# Fitting an antibody to the polar helices of a streptococcal ESAT-6-like protein

How does an antibody grip a surface that water already solvates well? The target, an ESAT-6-like protein from Streptococcus, presents helices rich in glutamine, asparagine and charged residues, with small nonpolar patches between them. Covering a polar group costs it hydrogen bonds to water, and the interface must repay that cost.

Target sequence: MAEISLSPEQLTSQAAVYSNARDQIEAAIQTVNTANGEMQAHWKGSAFQSYLEQYQQLHGDVVKFQELLSSINQQLVSYANTVSERDTADANSFGFKG

Starting antibody Fv: VH: QVQLQESGPGLVKPSETLSLTCTVSGFSVTLAMVHWVRQAPGKGLEWLGVIYSNGNTHYNTPFTSRLTISVDTSKNQFSLKLSSVTAADTAVYYCARQDFGAFDHWGQGTLVTVSS VL: EIVLTQSPDFQSVTPKEKVTITCRASQSVWGYLHWYQQKPDQSPKLLIKHASELESGIPSRFSGSGSGTDFTLTINSLEAEDAATYYCQQNFAYPWTFGQGTKLEIK

Computed backbone of the complex, before any changes:
Amino acid sequence: MAEISLSPEQLTSQAAVYSNARDQIEAAIQTVNTANGEMQAHWKGSAFQSYLEQYQQLHGDVVKFQELLSSINQQLVSYANTVSERDTADANSFGFKG
Amino acid sequence: QVQLQESGPGLVKPSETLSLTCTVSGFSVTLAMVHWVRQAPGKGLEWLGVIYSNGNTHYNTPFTSRLTISVDTSKNQFSLKLSSVTAADTAVYYCARQDFGAFDHWGQGTLVTVSS
Amino acid sequence: EIVLTQSPDFQSVTPKEKVTITCRASQSVWGYLHWYQQKPDQSPKLLIKHASELESGIPSRFSGSGSGTDFTLTINSLEAEDAATYYCQQNFAYPWTFGQGTKLEIK
Repeated sequence: MAEISLSPEQLTSQAAVYSNARDQIEAAIQTVNTANGEMQAHWKGSAFQSYLEQYQQLHGDVVKFQELLSSINQQLVSYANTVSERDTADANSFGFKG
Repeated sequence: QVQLQESGPGLVKPSETLSLTCTVSGFSVTLAMVHWVRQAPGKGLEWLGVIYSNGNTHYNTPFTSRLTISVDTSKNQFSLKLSSVTAADTAVYYCARQDFGAFDHWGQGTLVTVSS
Repeated sequence: EIVLTQSPDFQSVTPKEKVTITCRASQSVWGYLHWYQQKPDQSPKLLIKHASELESGIPSRFSGSGSGTDFTLTINSLEAEDAATYYCQQNFAYPWTFGQGTKLEIK
């Protein structure tokens, strides 16, 4: 089984995809929160209140997904740092200078 | 090292357009959200708007007709244009990077004075 | 628009004292509230994110608490370098807003 080896720079670039996706989800949440606030000022029915309760319940799951995206980002950055440190150590231990 | 730096003319005449640039380094402009915030002398902070990594923008309500925020990815620069300025637009203008809803890095700010 | 009201507007404090600053939102912002410190002629500096998460590099004497509408920034054992203006900020809904600020001075 062959693995594709990524450079520290490539790993860091790929890590940024996950934090960007997390932040785009956050922006969508803020858009919905804004709309809900405006609707609540003009709509007092029980159907809308039921919607707000469902939204709040589902929001907890969305936050868990955003935390997963943050965790993947952090793990890829940490791995990139480990690869970079290992490459430097290997070069020094073999006496290779060029 | 993440850095943001605002630049532009320090003096703008009333009714003209205020134009600022935020030059960034240490992160990709295509993978970040950058905000503009201003502070009138002796006053508090006022959020102006944001540009998302996909290029979409959102502006604070009083500024929707006068404000343009844009990005030039080839120059790693964000821009702010505020048209039809008055003395009330005199402020220090900041660009700031968002990380999960908080502004974790700010530029040093640039003072823009609107005066005849 | 969500209004953030800080209290007090100004406070003169003695070093080593505990200082409490509050931020009240006009509607629930859940935990989408952040605290900044700004010294004269400087940019704001992030202290606390998401109500209670201490930003990396910030001294542990700073802490935040609260959720919904009522939030508190606490400075345990104030130091002279903590003289600054403090702002809360919400990102629950557009437009994003800041509190009016709380200025701390050293006696």

All structures and binding outcomes here are computed predictions, not measurements. Numbering is sequential along each chain. Antibody residues are marked heavy or light, and unmarked residues belong to the target. Each variant is compared with the parent sequence, the best design so far.

## Light F92Y

Light Phe92 rests against Asn33 and hydrogen-bonds to it through the backbone. What is the binding consequence of adding a hydroxyl?

Result: Predicted binding is essentially unaltered, and the parent sequence stays. Tyrosine keeps both contacts, and its hydroxyl apparently adds little.

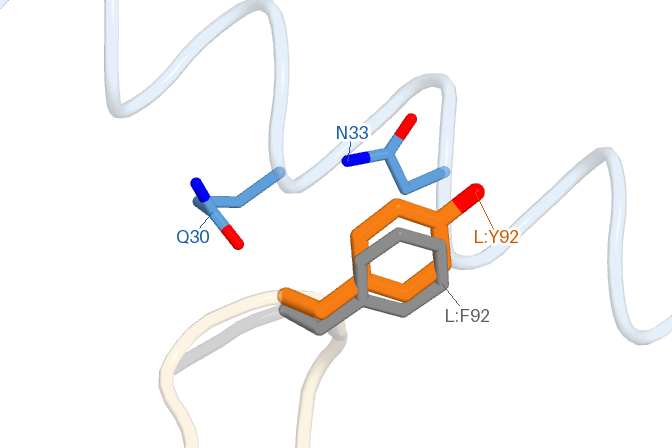
Light F92Y near Gln30 and Asn33, with the old side chain gray, the new one orange and target residues blue. Only one of the repeated predictions is pictured each time, with dashes for its possible hydrogen bonds; only those that persist from model to model count as bonds in the text.

## Light Y32F

Light Tyr32 lies against Glu26 and hydrogen-bonds to His59. What happens to affinity when its hydroxyl is removed?

Result: Predicted affinity falls. No reliable pose emerges, but losing the bond to His59 is a likely cause.

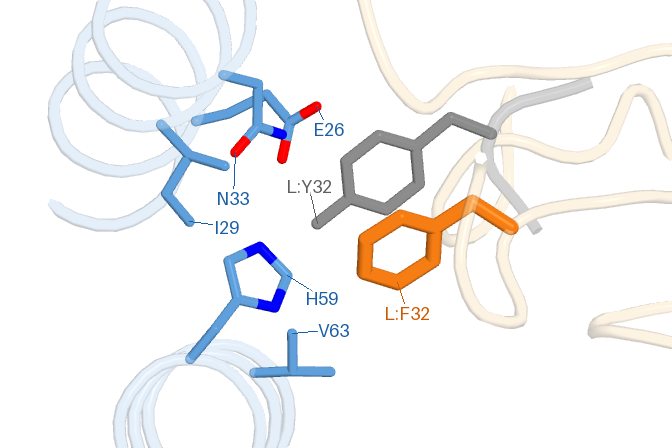
Light Y32F near Glu26, Ile29 and His59.

## Heavy L31N and light F92Y/Y94F

Heavy Leu31 touches Ala16 and Asn20, and light Phe92 meets Asn33. Light Tyr94 covers Gln30 and Thr31, with a backbone bond to Thr34. Is this variant a poorer binder than the parent sequence?

Result: No, it is predicted to be about equivalent, and it is not adopted. The pose shifts: heavy Asn31 bonds to Asn73, light Phe94 contacts Gln30 with a backbone bond, and light Tyr92 holds Asn33. Contacts elsewhere with Asn20, Gln24 and Thr34 disappear, so gains may cancel losses.

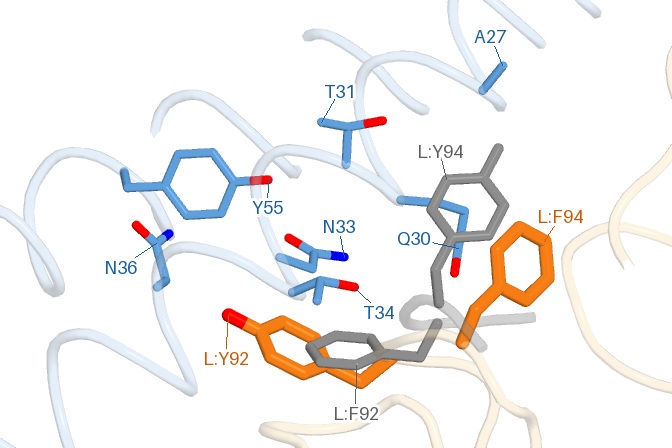
Light F92Y/Y94F near Gln30, Thr31, Asn33 and Thr34.

## Heavy S53T and light W30S/Y94H

Heavy Ser53 bonds to Asn20 and Gln24. Light Trp30 covers Tyr55, Gln56 and His59, while light Tyr94 meets Gln30, Thr31 and Thr34. Is binding increased, decreased or unchanged?

Result: Decreased, in the prediction, with no dependable pose. Losing the broad tryptophan ring is a plausible cause, though any of the three mutations could contribute.

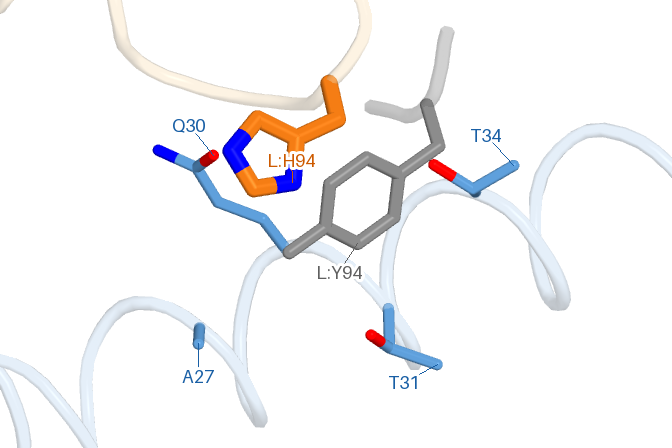
Light Y94H near Gln30, Thr31 and Thr34.

## Heavy S53Y and light F92Q

Heavy Ser53, bonded to Asn20 and Gln24, gains a ring, while light Phe92 against Asn33 gives one up. How would you summarise the consequence?

Result: Reduced predicted binding. The geometry is uncertain, so crowding at heavy 53 and lost packing at light 92 remain only possibilities.

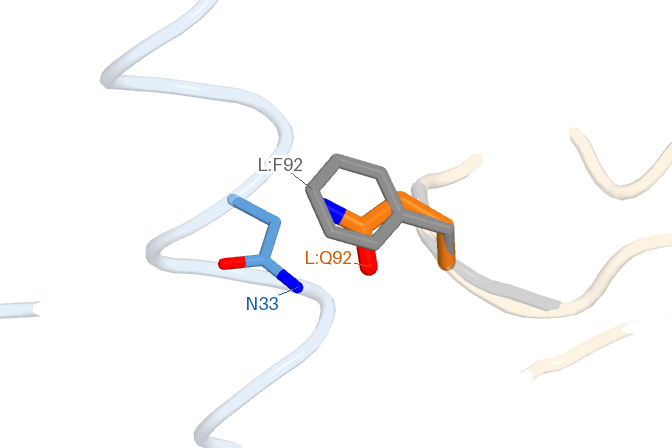
Light F92Q beside Asn33, laid onto the parent's pose.

## Light Y32G/F92P

Light Tyr32 contacts Glu26 and His59, and light Phe92 makes its backbone bond to Asn33. What happens to affinity with glycine and proline here?

Result: Computed affinity falls, and the complex cannot be placed with confidence. Glycine removes the ring and proline restricts the backbone, and either could disturb the fit.

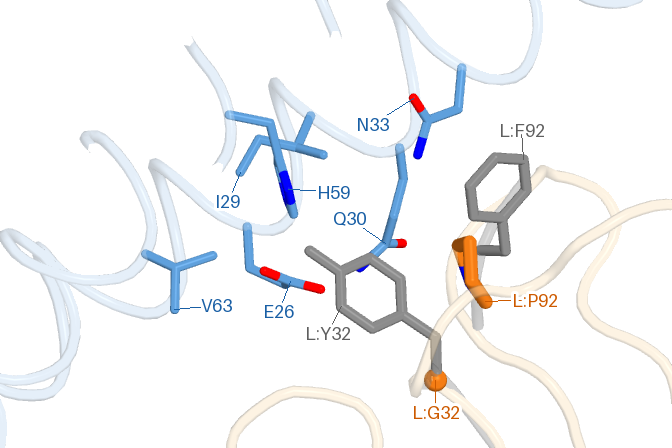
Light Y32G/F92P near Glu26, Asn33 and His59, laid onto the parent's pose.

## Heavy M33H and light F92Y/W96F

Heavy Met33 lies against Asp23 and Gln24, light Phe92 meets Asn33, and light Trp96 both touches and hydrogen-bonds to Gln30. Is this variant a poorer binder?

Result: No, it is a better predicted binder and becomes the parent sequence. Heavy His33 touches Asp23, light Tyr92 adds a bond to Gln56, and light Phe96 keeps only the packing against Gln30. Heavy Tyr52 now bonds to Gln30 and light Tyr32 reaches Ile29, while light Tyr94 leaves Thr31. The rearranged hydrogen bonds may help, but no single mutation can be credited.

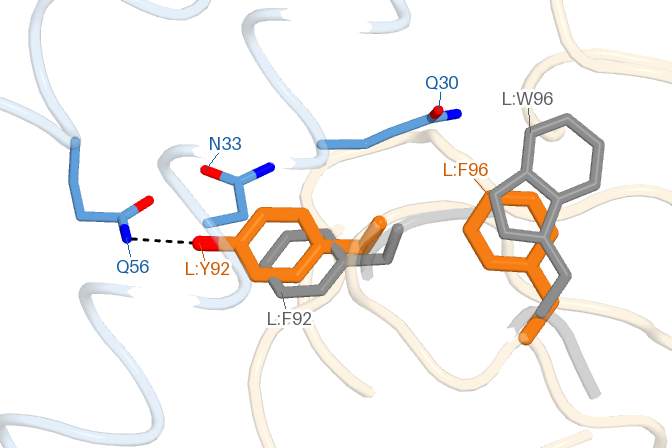
Light F92Y/W96F near Gln30, Asn33 and Gln56.

## Heavy Y52N/H58W

Heavy Tyr52 covers Ala27 and bonds to Gln30, while heavy His58 only grazes Thr31. Is binding increased, decreased or unchanged?

Result: Greatly increased, in the prediction, and both mutations are carried forward. Heavy Trp58 settles against Thr31, heavy Asn52 scarcely reaches Ala27, and heavy His33 gains Gln24. Redistributing bulk may seat the loop better, although these modest contact changes do not explain so large a gain.

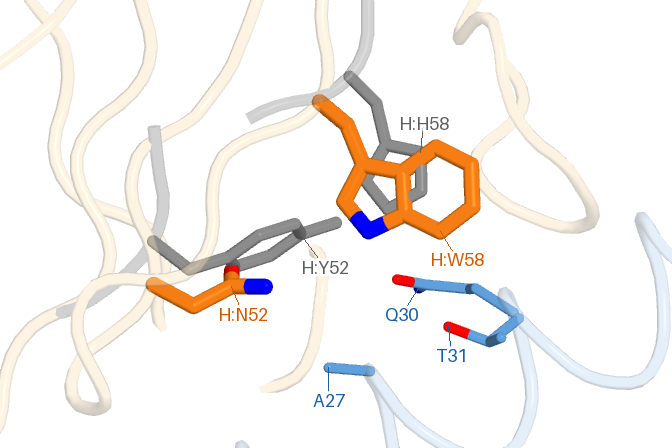
Heavy Y52N/H58W near Ala27, Gln30 and Thr31.

## Heavy F100W

Heavy Phe100 sits against Arg22 and Gln66, with a backbone bond to Asp23. What is the binding consequence of a larger ring?

Result: Enhanced predicted binding, and the mutation is kept. Heavy Trp100 retains those contacts, extends to Glu26, Glu67 and Ser70, and hydrogen-bonds to Glu26. Indole probably suits this spot because it spans both helices and offers an NH donor that phenylalanine lacks.

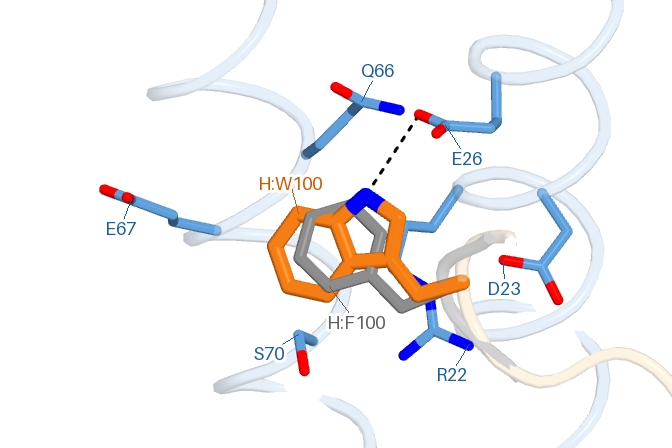
Heavy F100W among Arg22, Glu26, Gln66, Glu67 and Ser70.

## Heavy L31S/W100F

Heavy Leu31 touches Ala16 and Asn20, while heavy Trp100 reaches from Arg22 and Glu26 across to Ser70. What happens to affinity when both shrink?

Result: Predicted affinity falls sharply, with no trustworthy pose. Undoing the tryptophan gain probably accounts for some of this, and losing leucine's nonpolar contact may add to it.

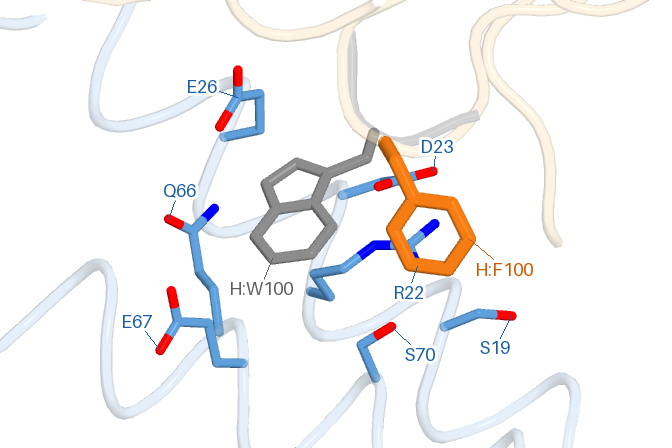
Heavy W100F near Arg22, Glu26 and Gln66, laid onto the parent's pose.

## Heavy S53A/W100F and light E53T

Heavy Ser53 bonds to Asn20 and Gln24, and heavy Trp100 bridges the helices and bonds to Glu26. Light Glu53 has no persistent target contact. Is this variant a poorer binder?

Result: Yes, it is predicted to be poorer. Heavy Phe100 loses Glu67, Ser70 and the Glu26 bond. Heavy Ala53 merely brushes Asn20, heavy His33 loses a bond to that residue, and light Thr53 remains unengaged. The missing hydrogen bonds are a likely cause.

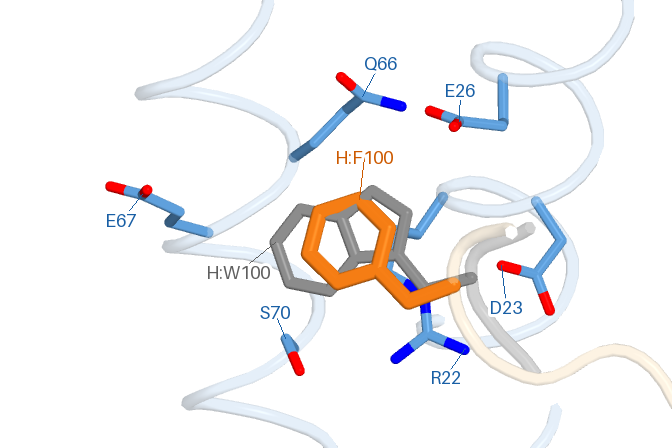
Heavy W100F near Glu26, Glu67 and Ser70.

## Light Y32Q/Y92Q

Light Tyr32 lies against Glu26, Ile29 and His59, bonding to the last, and light Tyr92 holds Asn33. With two glutamines, is binding increased, decreased or unchanged?

Result: Greatly decreased, as computed. The pose is unresolved, but flexible amides seem unable to replace this pair of flat rings, even on a polar surface.

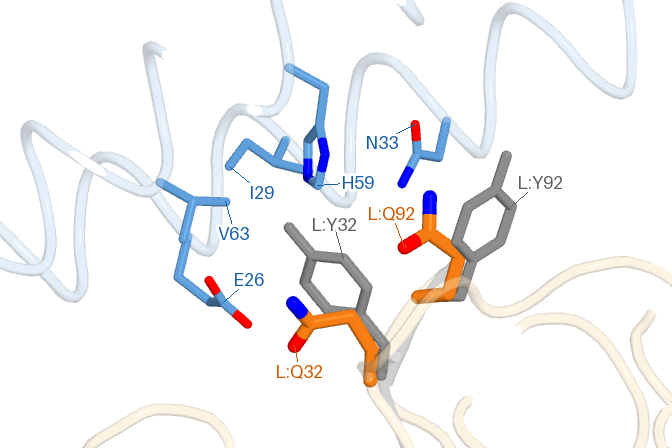
Light Y32Q/Y92Q near Ile29, Asn33 and His59, laid onto the parent's pose.

## Heavy W58H and light F96Q

Heavy Trp58 rests on Thr31, and light Phe96 on Gln30. How would you summarise the consequence of making both more polar?

Result: Enhanced predicted binding, giving a new parent sequence. Light Gln96 hydrogen-bonds to Gln30, while heavy His58 hardly meets Thr31. Heavy Leu31 gains Val17, light Tyr94 regains Thr31, and heavy Asp99 no longer sits close to the like-charged Asp23, though light Asn91 and light Tyr94 lose bonds to Gln30. Amide pairing and eased repulsion may explain the gain, but the mutations are not tested apart.

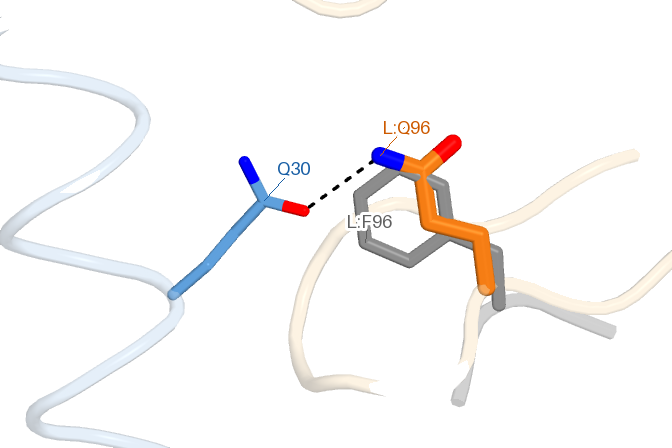
Light F96Q beside Gln30.

## Heavy H33R

Heavy His33 bonds to Asn20 and touches Asp23 and Gln24. What happens to affinity when arginine is introduced?

Result: Modelled affinity falls. Heavy Arg33 lies against Ala27 and forms no salt bridge with Asp23. Heavy Leu31 loses Ala16 and Val17, heavy Ser53 loses its Asn20 bond, and heavy Asp99 again approaches Asp23. Two light-chain bonds to Gln30 return, but arginine seems too long for this position.

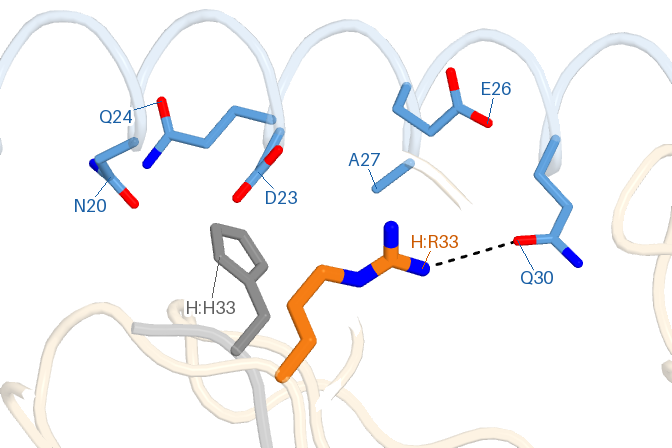
Heavy H33R near Asn20, Asp23, Gln24 and Ala27.

## Light W30H

Light Trp30 spreads over Tyr55, Gln56 and His59. Is the histidine variant a poorer binder?

Result: Yes, a poorer one by prediction. Light His30 only skims Gln56, suggesting that its ring is too small to cover the patch.

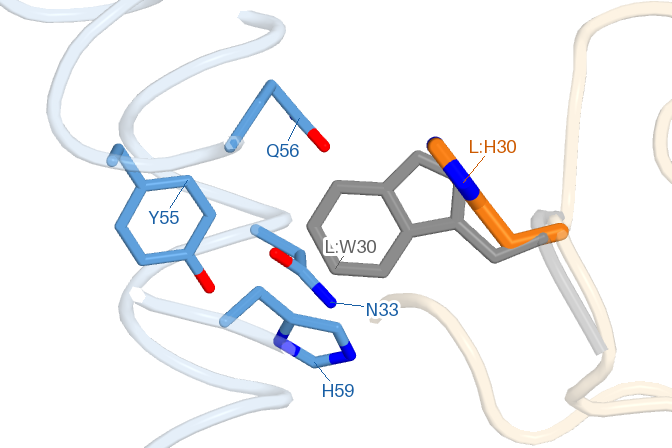
Light W30H near Tyr55, Gln56 and His59.

## Heavy H33L/W100F

Heavy His33 engages Asn20, Asp23 and Gln24, while heavy Trp100 spans the helices and bonds to Glu26. Is binding increased, decreased or unchanged?

Result: Predicted binding is decreased. Heavy Leu33 makes only glancing contacts, and heavy Phe100 moves to Ser19, Ser70 and Asn73. Heavy Asp99 loses its salt bridge to Arg22 and nears Asp23. New bonds from heavy Gly101 to Asp23 and light His50 to Arg22 apparently cannot make up for the disrupted polar network.

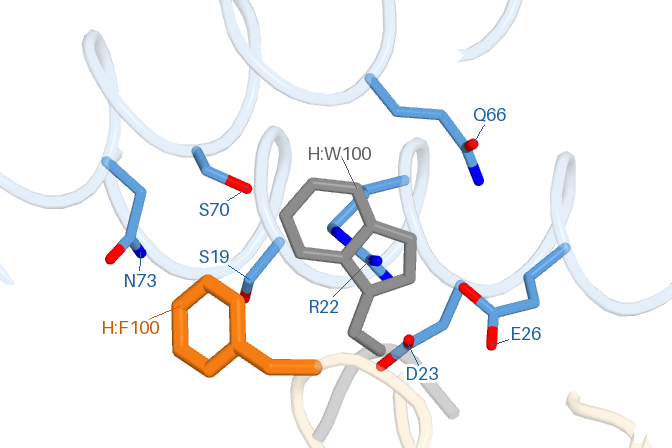
Heavy W100F near Ser19, Arg22, Ser70 and Asn73.

## What this target wants from a binder

The best design carries heavy M33H/Y52N/F100W and light F92Y/W96Q. It is predicted to bind far better than the start, with a confidently modelled interface.

Final sequence: VH: QVQLQESGPGLVKPSETLSLTCTVSGFSVTLAHVHWVRQAPGKGLEWLGVINSNGNTHYNTPFTSRLTISVDTSKNQFSLKLSSVTAADTAVYYCARQDWGAFDHWGQGTLVTVSS VL: EIVLTQSPDFQSVTPKEKVTITCRASQSVWGYLHWYQQKPDQSPKLLIKHASELESGIPSRFSGSGSGTDFTLTINSLEAEDAATYYCQQNYAYPQTFGQGTKLEIK

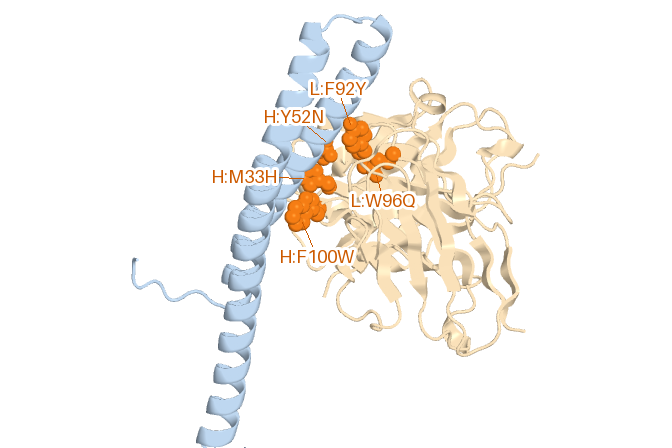
The final complex, with the target pale blue, the antibody pale orange and side chains that differ from the start as orange spheres.

The predictions favor broad aromatic rings at three positions, each supported by a single mutation: heavy Trp100 spanning the helices and bonding to Glu26, light Trp30 over Tyr55, Gln56 and His59, and light Tyr32 bonding to His59. Light 92 accepts phenylalanine or tyrosine against Asn33.

Around these rings, they favor compact polar partners for the target's amides: heavy His33 and heavy Ser53 at Asn20, and light Gln96 at Gln30. The evidence for the latter two comes only from combined mutations. Heavy Leu31 covers Ala16 and Val17, and light Tyr94 covers Gln30 and Thr31. Heavy Asp99 pairs with Arg22 and light Asn91 with Glu26, though neither is varied.

The predictions disfavor shrinking the key rings, removing their hydrogen-bonding groups, or placing arginine at heavy 33 despite the nearby acid. On this surface, a polar group appears to help when its size and position let it meet a partner.